# Reading a minibinder interface on nickel-responsive regulator 1

The starting design is a 65-residue minibinder that lies against the β-sheet of its target, nickel-responsive regulator 1.

Target sequence: MPILSFSVPEQMVEAMDEIQKTRGFSGRSELVRASIRLMFEDTKEKNSLKGPKNAILVVTHNEDNEESVTRLKHRFEEIVRTHIHNKITRNNCVELFLLEGDGPRVAAMTEAFQKDDGMKSVKLLTI

Starting binder sequence: NNDEEEDEDYKKIIKKLIKRIVELLAMLFGGEPMEVDVEIHGMSPEKLVKILKIIVEVLEEMVAQ

Computed backbone of the complex, before any changes:
């Protein structure tokens, strides 16, 4: 059995401990295994996307993470048709992306935002 | 020109729909819009209006829940 180590932000450690207590995981290893299984299930759903798609990607983040959003948007700019950036009170930003493109490319963009630690929520709505 | 007038009509409709979307997003995530920036690329005004109306409907359903 391999031993792995990672660094995680302090607030993520706090979230792990909260989840571990409230959900009844016996340890961090059990939590990690459950989390990985959920990610595999999510990946299977995204890989079921085929052909040209129109979709709405809604992302929320703290205003300090706008550079990450700009970088990710540019990486996928060929599928972005409309981008609405909304800076709201409480130093929160809401991004709405109207996407038109190949299903796997839409899924890749969604995953790229989901992987970014600076994103508070990421929601993909197919239309 | 009729083409330029028709474009201005679509621009007005699009602006209204985007304003509504911004309001709905603020309702969903709390607060008031402070800064709004909009980019639109590679889509006919007619198609964009149709899609923006769908987005408004989806967001209105989310707010109502």
């Amino acid at each position: 059995m391999p031993i792995l180590s990672f660094s995680v932000p302090e607030q993520m450690v706090e979230a792990m401990d909260e989840i571990q207590k409230t959900r009844g995981f016996s340890g961090r290893s059990e939590l990690v295994r459950a989390s990985i299984r959920l990610m595999f299930e999510d990946t299977k759903e995204k890989n079921s996307l085929k052909g040209p798609k129109n979709a709405i990607l809604v992302v929320t983040h703290n205003e300090d993470n706008e550079e990450s959003v700009t970088r990710l948007k540019h990486r996928f700019e060929e599928i972005v048709r409309t981008h609405i950036h909304n800076k709201i009170t409480r130093n929160n930003c809401v991004e709405l992306f109207l996407l038109e493109g190949d299903g796997p490319r839409v899924a890749a963009m969604t995953e790229a935002f989901q992987k970014d630690d600076g994103m508070k929520s990421v929601k993909l709505l197919t239309i | 020109n009729n083409d330029e007038e028709e474009d201005e009509d679509y621009k007005k409709i699009i602006k209204k729909l985007i304003k509504r979307i911004v309001e709905l997003l603020a309702m969903l995530f709390g607060g008031e819009p402070m800064e709004v920036d909009v980019e639109i690329h590679g889509m006919s005004p007619e198609k964009l209006v149709k899609i923006l109306k769908i987005i408004v409907e989806v967001l209105e359903e989310m707010v109502a829940q």

One binder strand runs alongside the target strand spanning Arg81 to Lys87, pairing with it through backbone hydrogen bonds. The binder's two helices cover the neighbouring face of the sheet, including target Val58, Ile84, Val94, Leu96 and Leu98.

The structures here are computed, and every effect on binding comes from a calculated interface score rather than an experiment. Each candidate makes one substitution in the running best, initially the starting design, and is compared with it.

## 1. L25V

Binder Leu25, in the first helix, packs against target Val94 and Leu96. What happens with the shorter valine?

Prediction: The modelled interaction gets weaker. Val25 touches target Asn86 and Val94 but misses Leu96, while binder Phe29 loses target Val58 and binder Ile55 loses Leu96. Leucine's reach probably holds this hydrophobic cluster together.

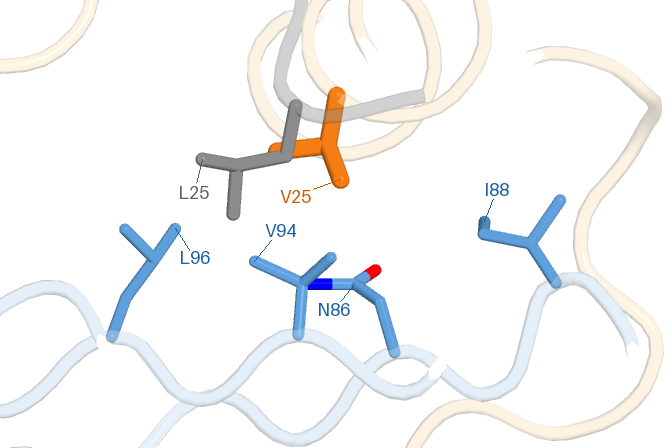
L25V near target Asn86, Ile88, Val94 and Leu96, with the old side chain gray, the new one orange and target residues blue. Dashes in these pictures mark polar contacts in a single prediction; some don't hold up in repeat predictions, and the text doesn't count them.

## 2. E39P

Binder Glu39, on the strand, forms a salt bridge with target Lys73 and a backbone hydrogen bond with target His83. How does proline fare here?

Prediction: The candidate is far inferior by the score and has no reliable bound structure. Proline lacks both the charge and the backbone NH, so it likely removes the salt bridge and disturbs strand pairing.

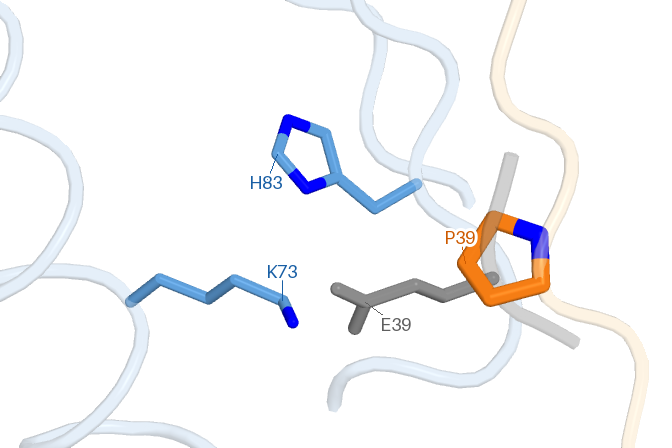
E39P with target Lys73 and His83.

## 3. V36I

Binder Val36, also on the strand, only grazes target His85 and Asn86. What does isoleucine's extra carbon do?

Prediction: The substitution is expected to reduce affinity, and the binder's placement becomes uncertain. Both residues suit strands, and the sparse contacts leave the loss unexplained.

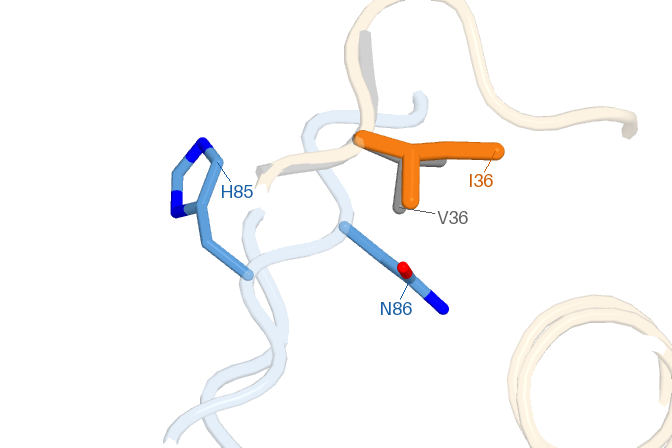
V36I beside target His85 and Asn86.

## 4. I55E

Binder Ile55, in the second helix, rests on target Ile56 and Leu96. How does glutamate compare?

Prediction: The modelled interface deteriorates. Glu55 keeps both contacts and adds a hydrogen bond to target Thr82, and a few new contacts appear elsewhere. The cost of placing a charge among hydrophobic side chains probably outweighs these gains.

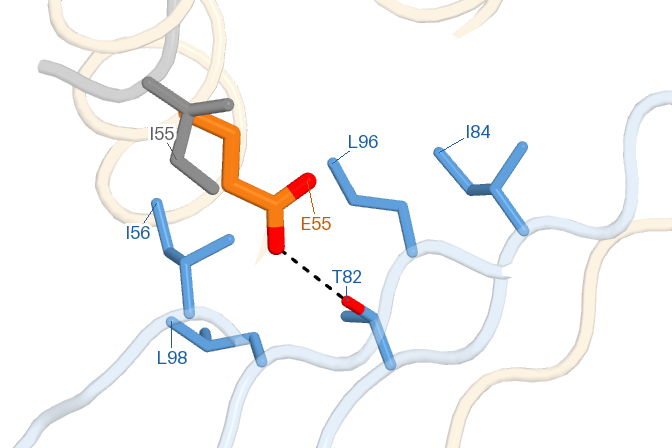
I55E among target Ile56, Thr82, Ile84, Leu96 and Leu98.

## 5. L25Y

Binder Leu25 sits against target Val94 and Leu96. What follows when it becomes tyrosine?

Prediction: The modelled interaction gets much weaker, and no dependable binding mode emerges. The rigid ring may crowd the site. Together with the valine result, this suggests a space closely matched to leucine.

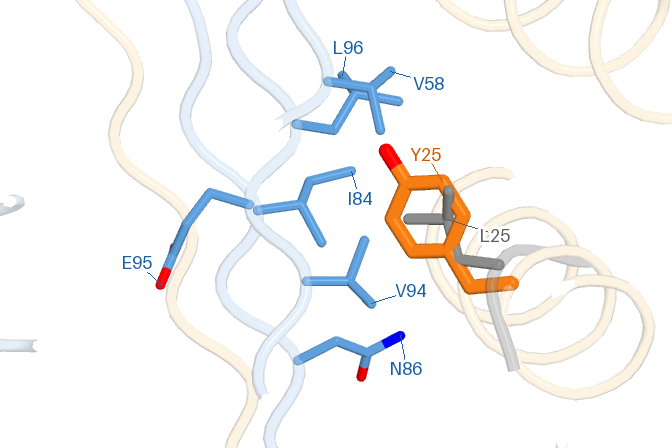
L25Y laid onto the earlier design's pose, near target Val58, Ile84, Asn86, Val94 and Leu96.

## 6. L48I

Binder Leu48, in the second helix, makes only glancing contact with target Thr82. Does its isomer isoleucine behave differently?

Prediction: The candidate scores far below the running best, and its position on the target is unresolved. So light a contact does not explain this. Branching closer to the backbone might disturb the binder's own packing.

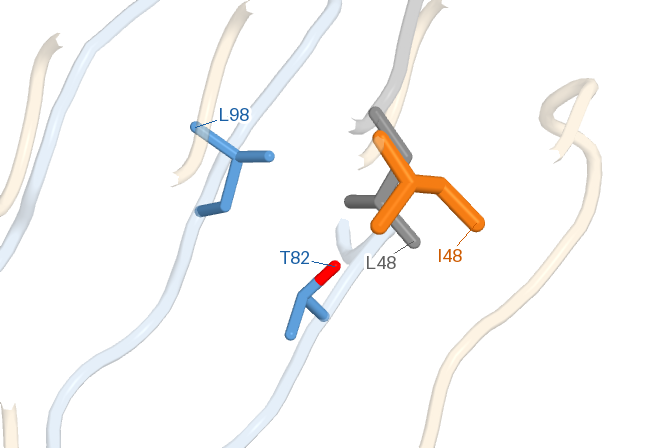
L48I near target Thr82 and Leu98.

## 7. I21K

Binder Ile21, in the first helix, leans on target Ile84. What is the effect of lysine?

Prediction: Affinity is expected to fall sharply, and the model finds no convincing complex. Lysine probably brings a charge into a spot shielded from water, where isoleucine offers a matching hydrophobic surface.

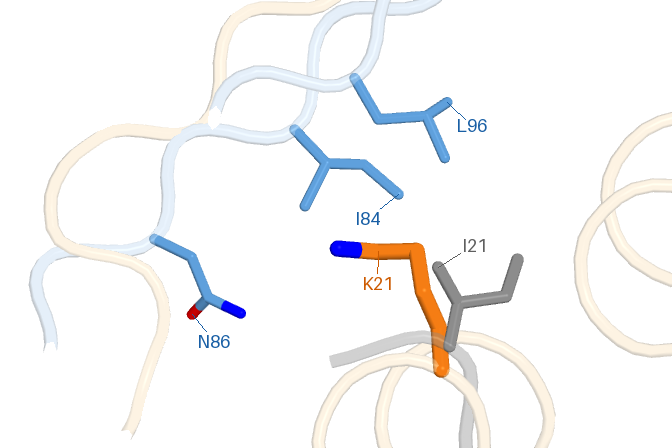
L-lysine at binder position 21 (I21K), laid onto the earlier design's pose near target Ile84, Asn86 and Leu96.

## 8. V22Y

Binder Val22, in the first helix, hydrogen-bonds through its backbone to target Asn86. How does tyrosine change the picture?

Prediction: The modelled interface deteriorates severely, leaving the binding geometry in doubt. A backbone bond requires a close approach, which the large ring may obstruct.

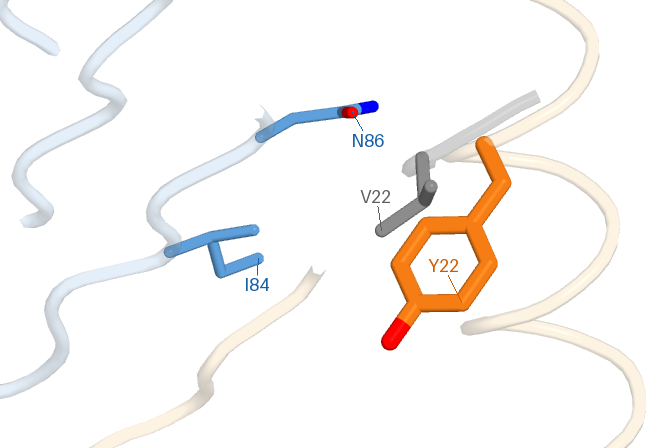
V22Y beside target Ile84 and Asn86.

## 9. M43A

Binder Met43, in the loop after the strand, lies against target Arg81 and Leu98. What does alanine do here?

Prediction: This candidate is inferior by the score. Ala43 has no consistent contact with the target. Binder Ile55 picks up Leu98 and binder Phe29 gains a backbone hydrogen bond to target Asn92, but these apparently cannot replace methionine's long, flexible packing surface.

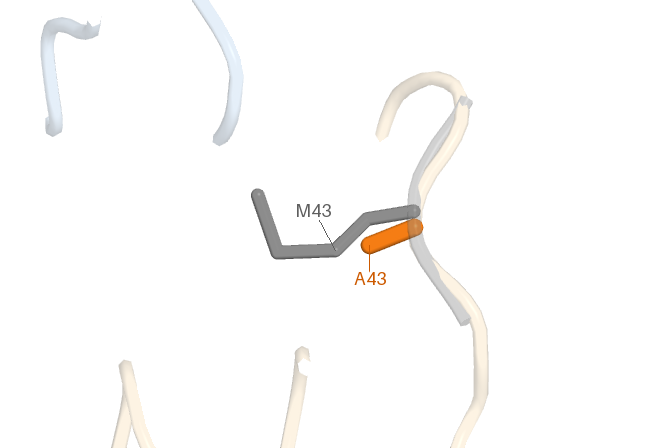
M43A with the old binder laid onto the new pose and no target residue close enough to draw.

## 10. V22A

Binder Val22 contacts target Asn86 through a backbone hydrogen bond. How does alanine compare?

Prediction: The substitution is expected to enhance affinity, and V22A enters the running best. Ala22 keeps the bond and adds no contacts, so the reason is not directly visible. Alanine favors helices and may ease a tight approach, which would also fit the tyrosine result.

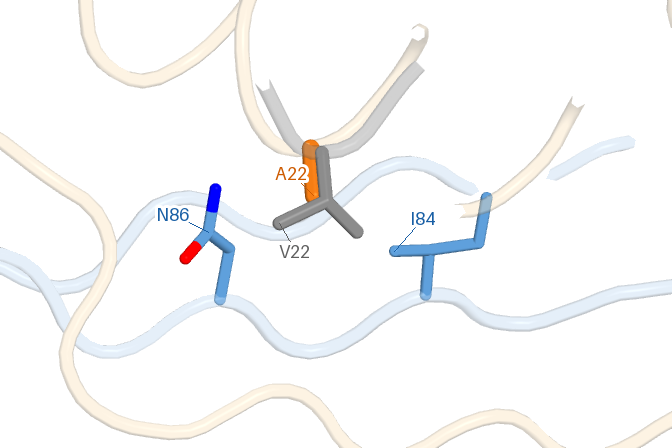
V22A beside target Ile84 and Asn86.

## 11. F29Y

Binder Phe29, in the first helix, covers target Val58, Thr60 and Val94. What does adding a hydroxyl to the ring do?

Prediction: The modelled interface improves, so F29Y is carried forward with V22A. Tyr29 covers the same residues and shows no new hydrogen bond. The contacts do not account for the gain, though the hydroxyl may suit the patch's polar rim.

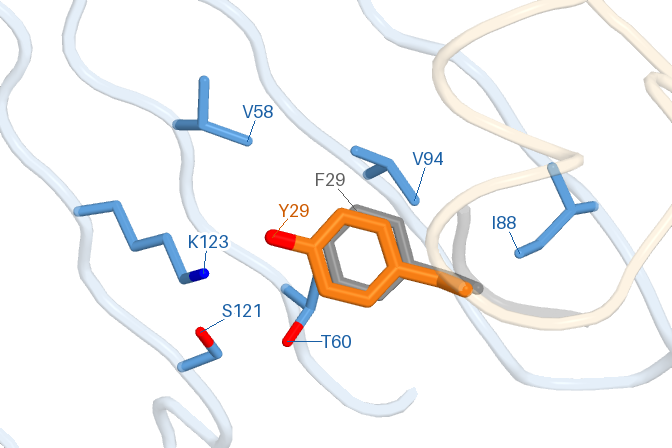
F29Y with target Val58, Thr60, Val94, Ser121 and Lys123.

## 12. E39V

Binder Glu39 pairs with the backbone of target His83 and forms a salt bridge to target Lys73. How does valine, a common strand residue, perform?

Prediction: The modelled interaction weakens greatly. Val39 keeps the backbone bond but loses the salt bridge. Binder Ile18 and Met34 also lose target Ile84 and Thr89, respectively, although binder Tyr29 gains a backbone bond to target Asn92. Valine and proline both lack the negative charge, which suggests that the Lys73 pairing matters.

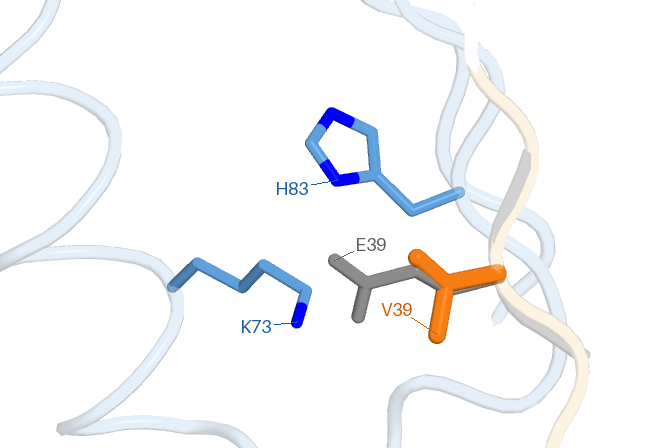
E39V with target Lys73 and His83.

## 13. Y29Q

Binder Tyr29 spreads over target Val58, Thr60 and Val94. What happens with glutamine?

Prediction: The candidate is markedly inferior by the score, with no trustworthy docked arrangement. Glutamine offers polarity without the broad, flat surface shared by phenylalanine and tyrosine, so the ring is probably what this patch needs.

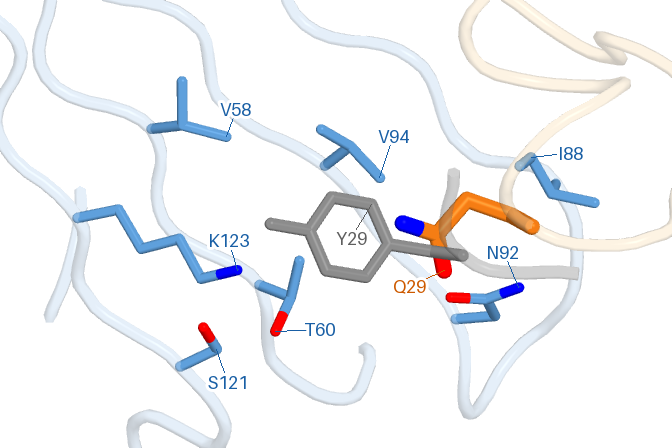
Y29Q near target Val58, Thr60, Ile88, Asn92 and Val94.

## 14. A26S

Binder Ala26, in the first helix, nestles against target Ile88. What is the effect of serine?

Prediction: A large drop in affinity is expected, even though Ser26 still touches Ile88 and adds a hydrogen bond to target Asn86. That bond may not repay the cost of stripping water from the hydroxyl in a tight space. Serine is also less favorable in helices.

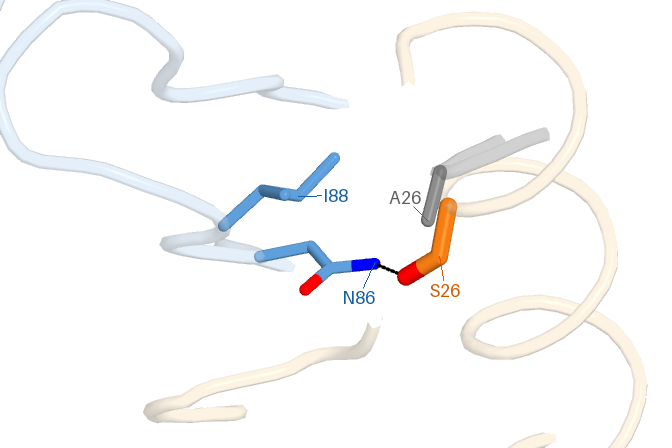
A26S with target Asn86 and Ile88.

## 15. E35L

Binder Glu35, on the strand, bonds to the backbone of target Lys87 and packs against that residue. How does leucine fare?

Prediction: The modelled interface deteriorates sharply. Leu35 loses both interactions and only brushes target Ile84, His85 and Asn86. Binder Val36 now pairs with His85, and binder Met34 packs against Lys87 instead of target Ile88 and Thr89. The strand appears to slip, perhaps because glutamate's length and charge help align it with the lysine.

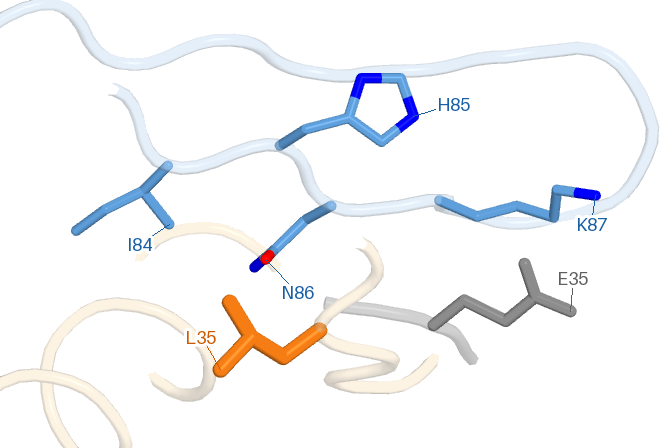
E35L along target Ile84, His85, Asn86 and Lys87.

## 16. I54T

Binder Ile54, in the second helix, packs against Ile127, the target's terminal residue. What does the smaller, more polar threonine do?

Prediction: The modelled interaction gets stronger, and I54T joins V22A and F29Y in the running best. Thr54 hardly reaches Ile127, while binder Glu32 gains a backbone hydrogen bond with target Ile88. Less bulk at this edge may let the binder settle differently, though the link to that distant bond is uncertain.

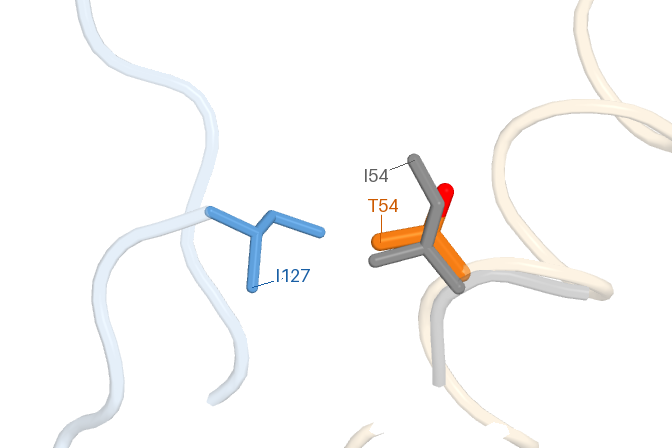
I54T next to target Ile127.

## 17. A26Y

Binder Ala26 presents its methyl group to target Ile88. What follows from a change to tyrosine?

Prediction: The candidate is far inferior by the score, and the model cannot place it with confidence. The ring probably does not fit. Alongside the serine result, this points to a need for something both small and nonpolar.

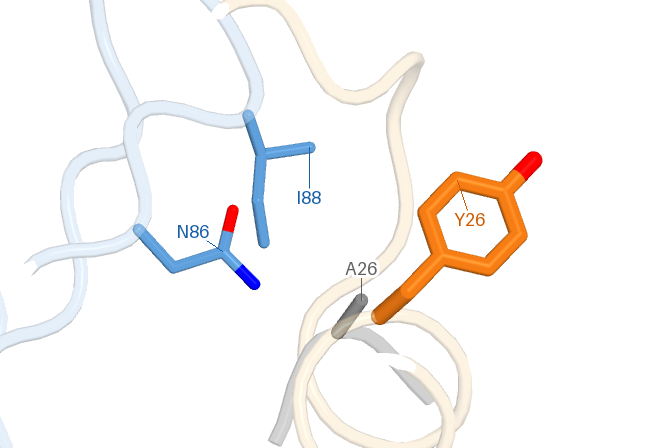
A26Y with target Asn86 and Ile88.

## 18. E35N

Binder Glu35 meets target Lys87 through both backbone bonding and packing. How does asparagine compare?

Prediction: The substitution is expected to reduce affinity greatly. Asn35 keeps the backbone bond but no longer packs against Lys87, and binder Ala26 loses target Ile88. Like leucine, asparagine is shorter than glutamate and uncharged. Either difference could matter, although Glu35 shows no salt bridge.

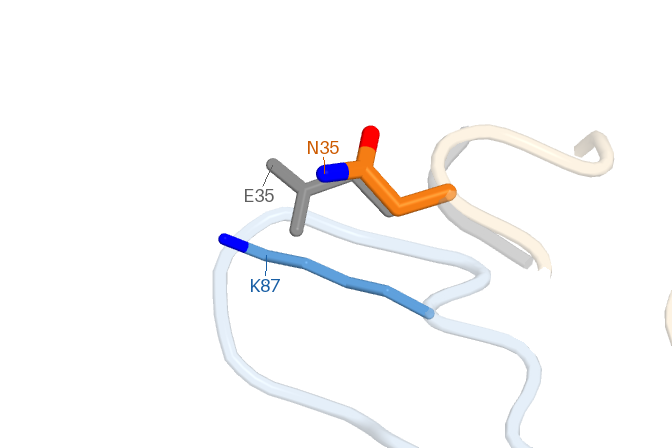
E35N beside target Lys87.

## The resulting design

The overall best carries V22A, F29Y and I54T. It is far superior to the starting design by the score, and its interface is predicted with confidence.

Final binder sequence: NNDEEEDEDYKKIIKKLIKRIAELLAMLYGGEPMEVDVEIHGMSPEKLVKILKTIVEVLEEMVAQ

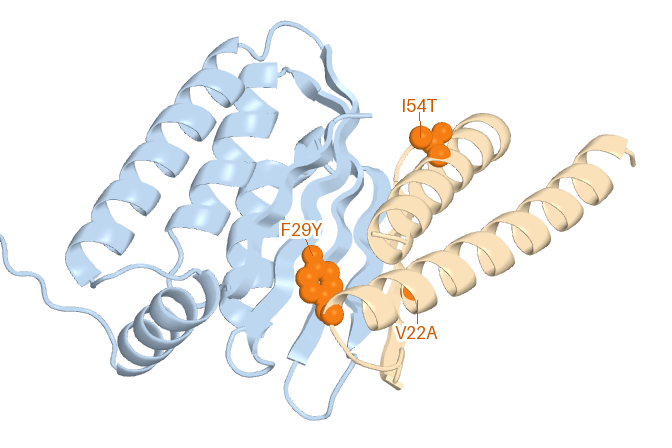
The final complex, with the target pale blue, the binder pale orange and side chains that differ from the start as orange spheres.

## What this target wants from a binder

The predictions favor a binder strand paired with target Arg81, His83, His85 and Lys87, with backbone bonding extending to Ile88. Along it, they prefer glutamate at binder position 35, against Lys87, and at 39, opposite target Lys73.

Over the sheet, they favor well-fitted hydrophobic side chains: binder Ile21 on target Ile84, Leu25 on Val94 and Leu96, Met43 on Arg81 and Leu98, and Ile55 on Ile56. Binder position 29 does best with an aromatic ring, preferably tyrosine, over target Val58, Thr60 and Val94. Alanine is preferred at 22 and 26, where the helix approaches target Asn86 and Ile88, and threonine beats isoleucine at the peripheral position 54.

The predictions argue against charges at binder positions 21 and 55, bulky rings at 22, 25 and 26, shorter side chains at 25 and 43, and proline at 39. Even conservative swaps at the lightly contacting Val36 and Leu48 are disfavored, and an extra hydrogen bond does not offset a seemingly mismatched side chain at 26 or 55.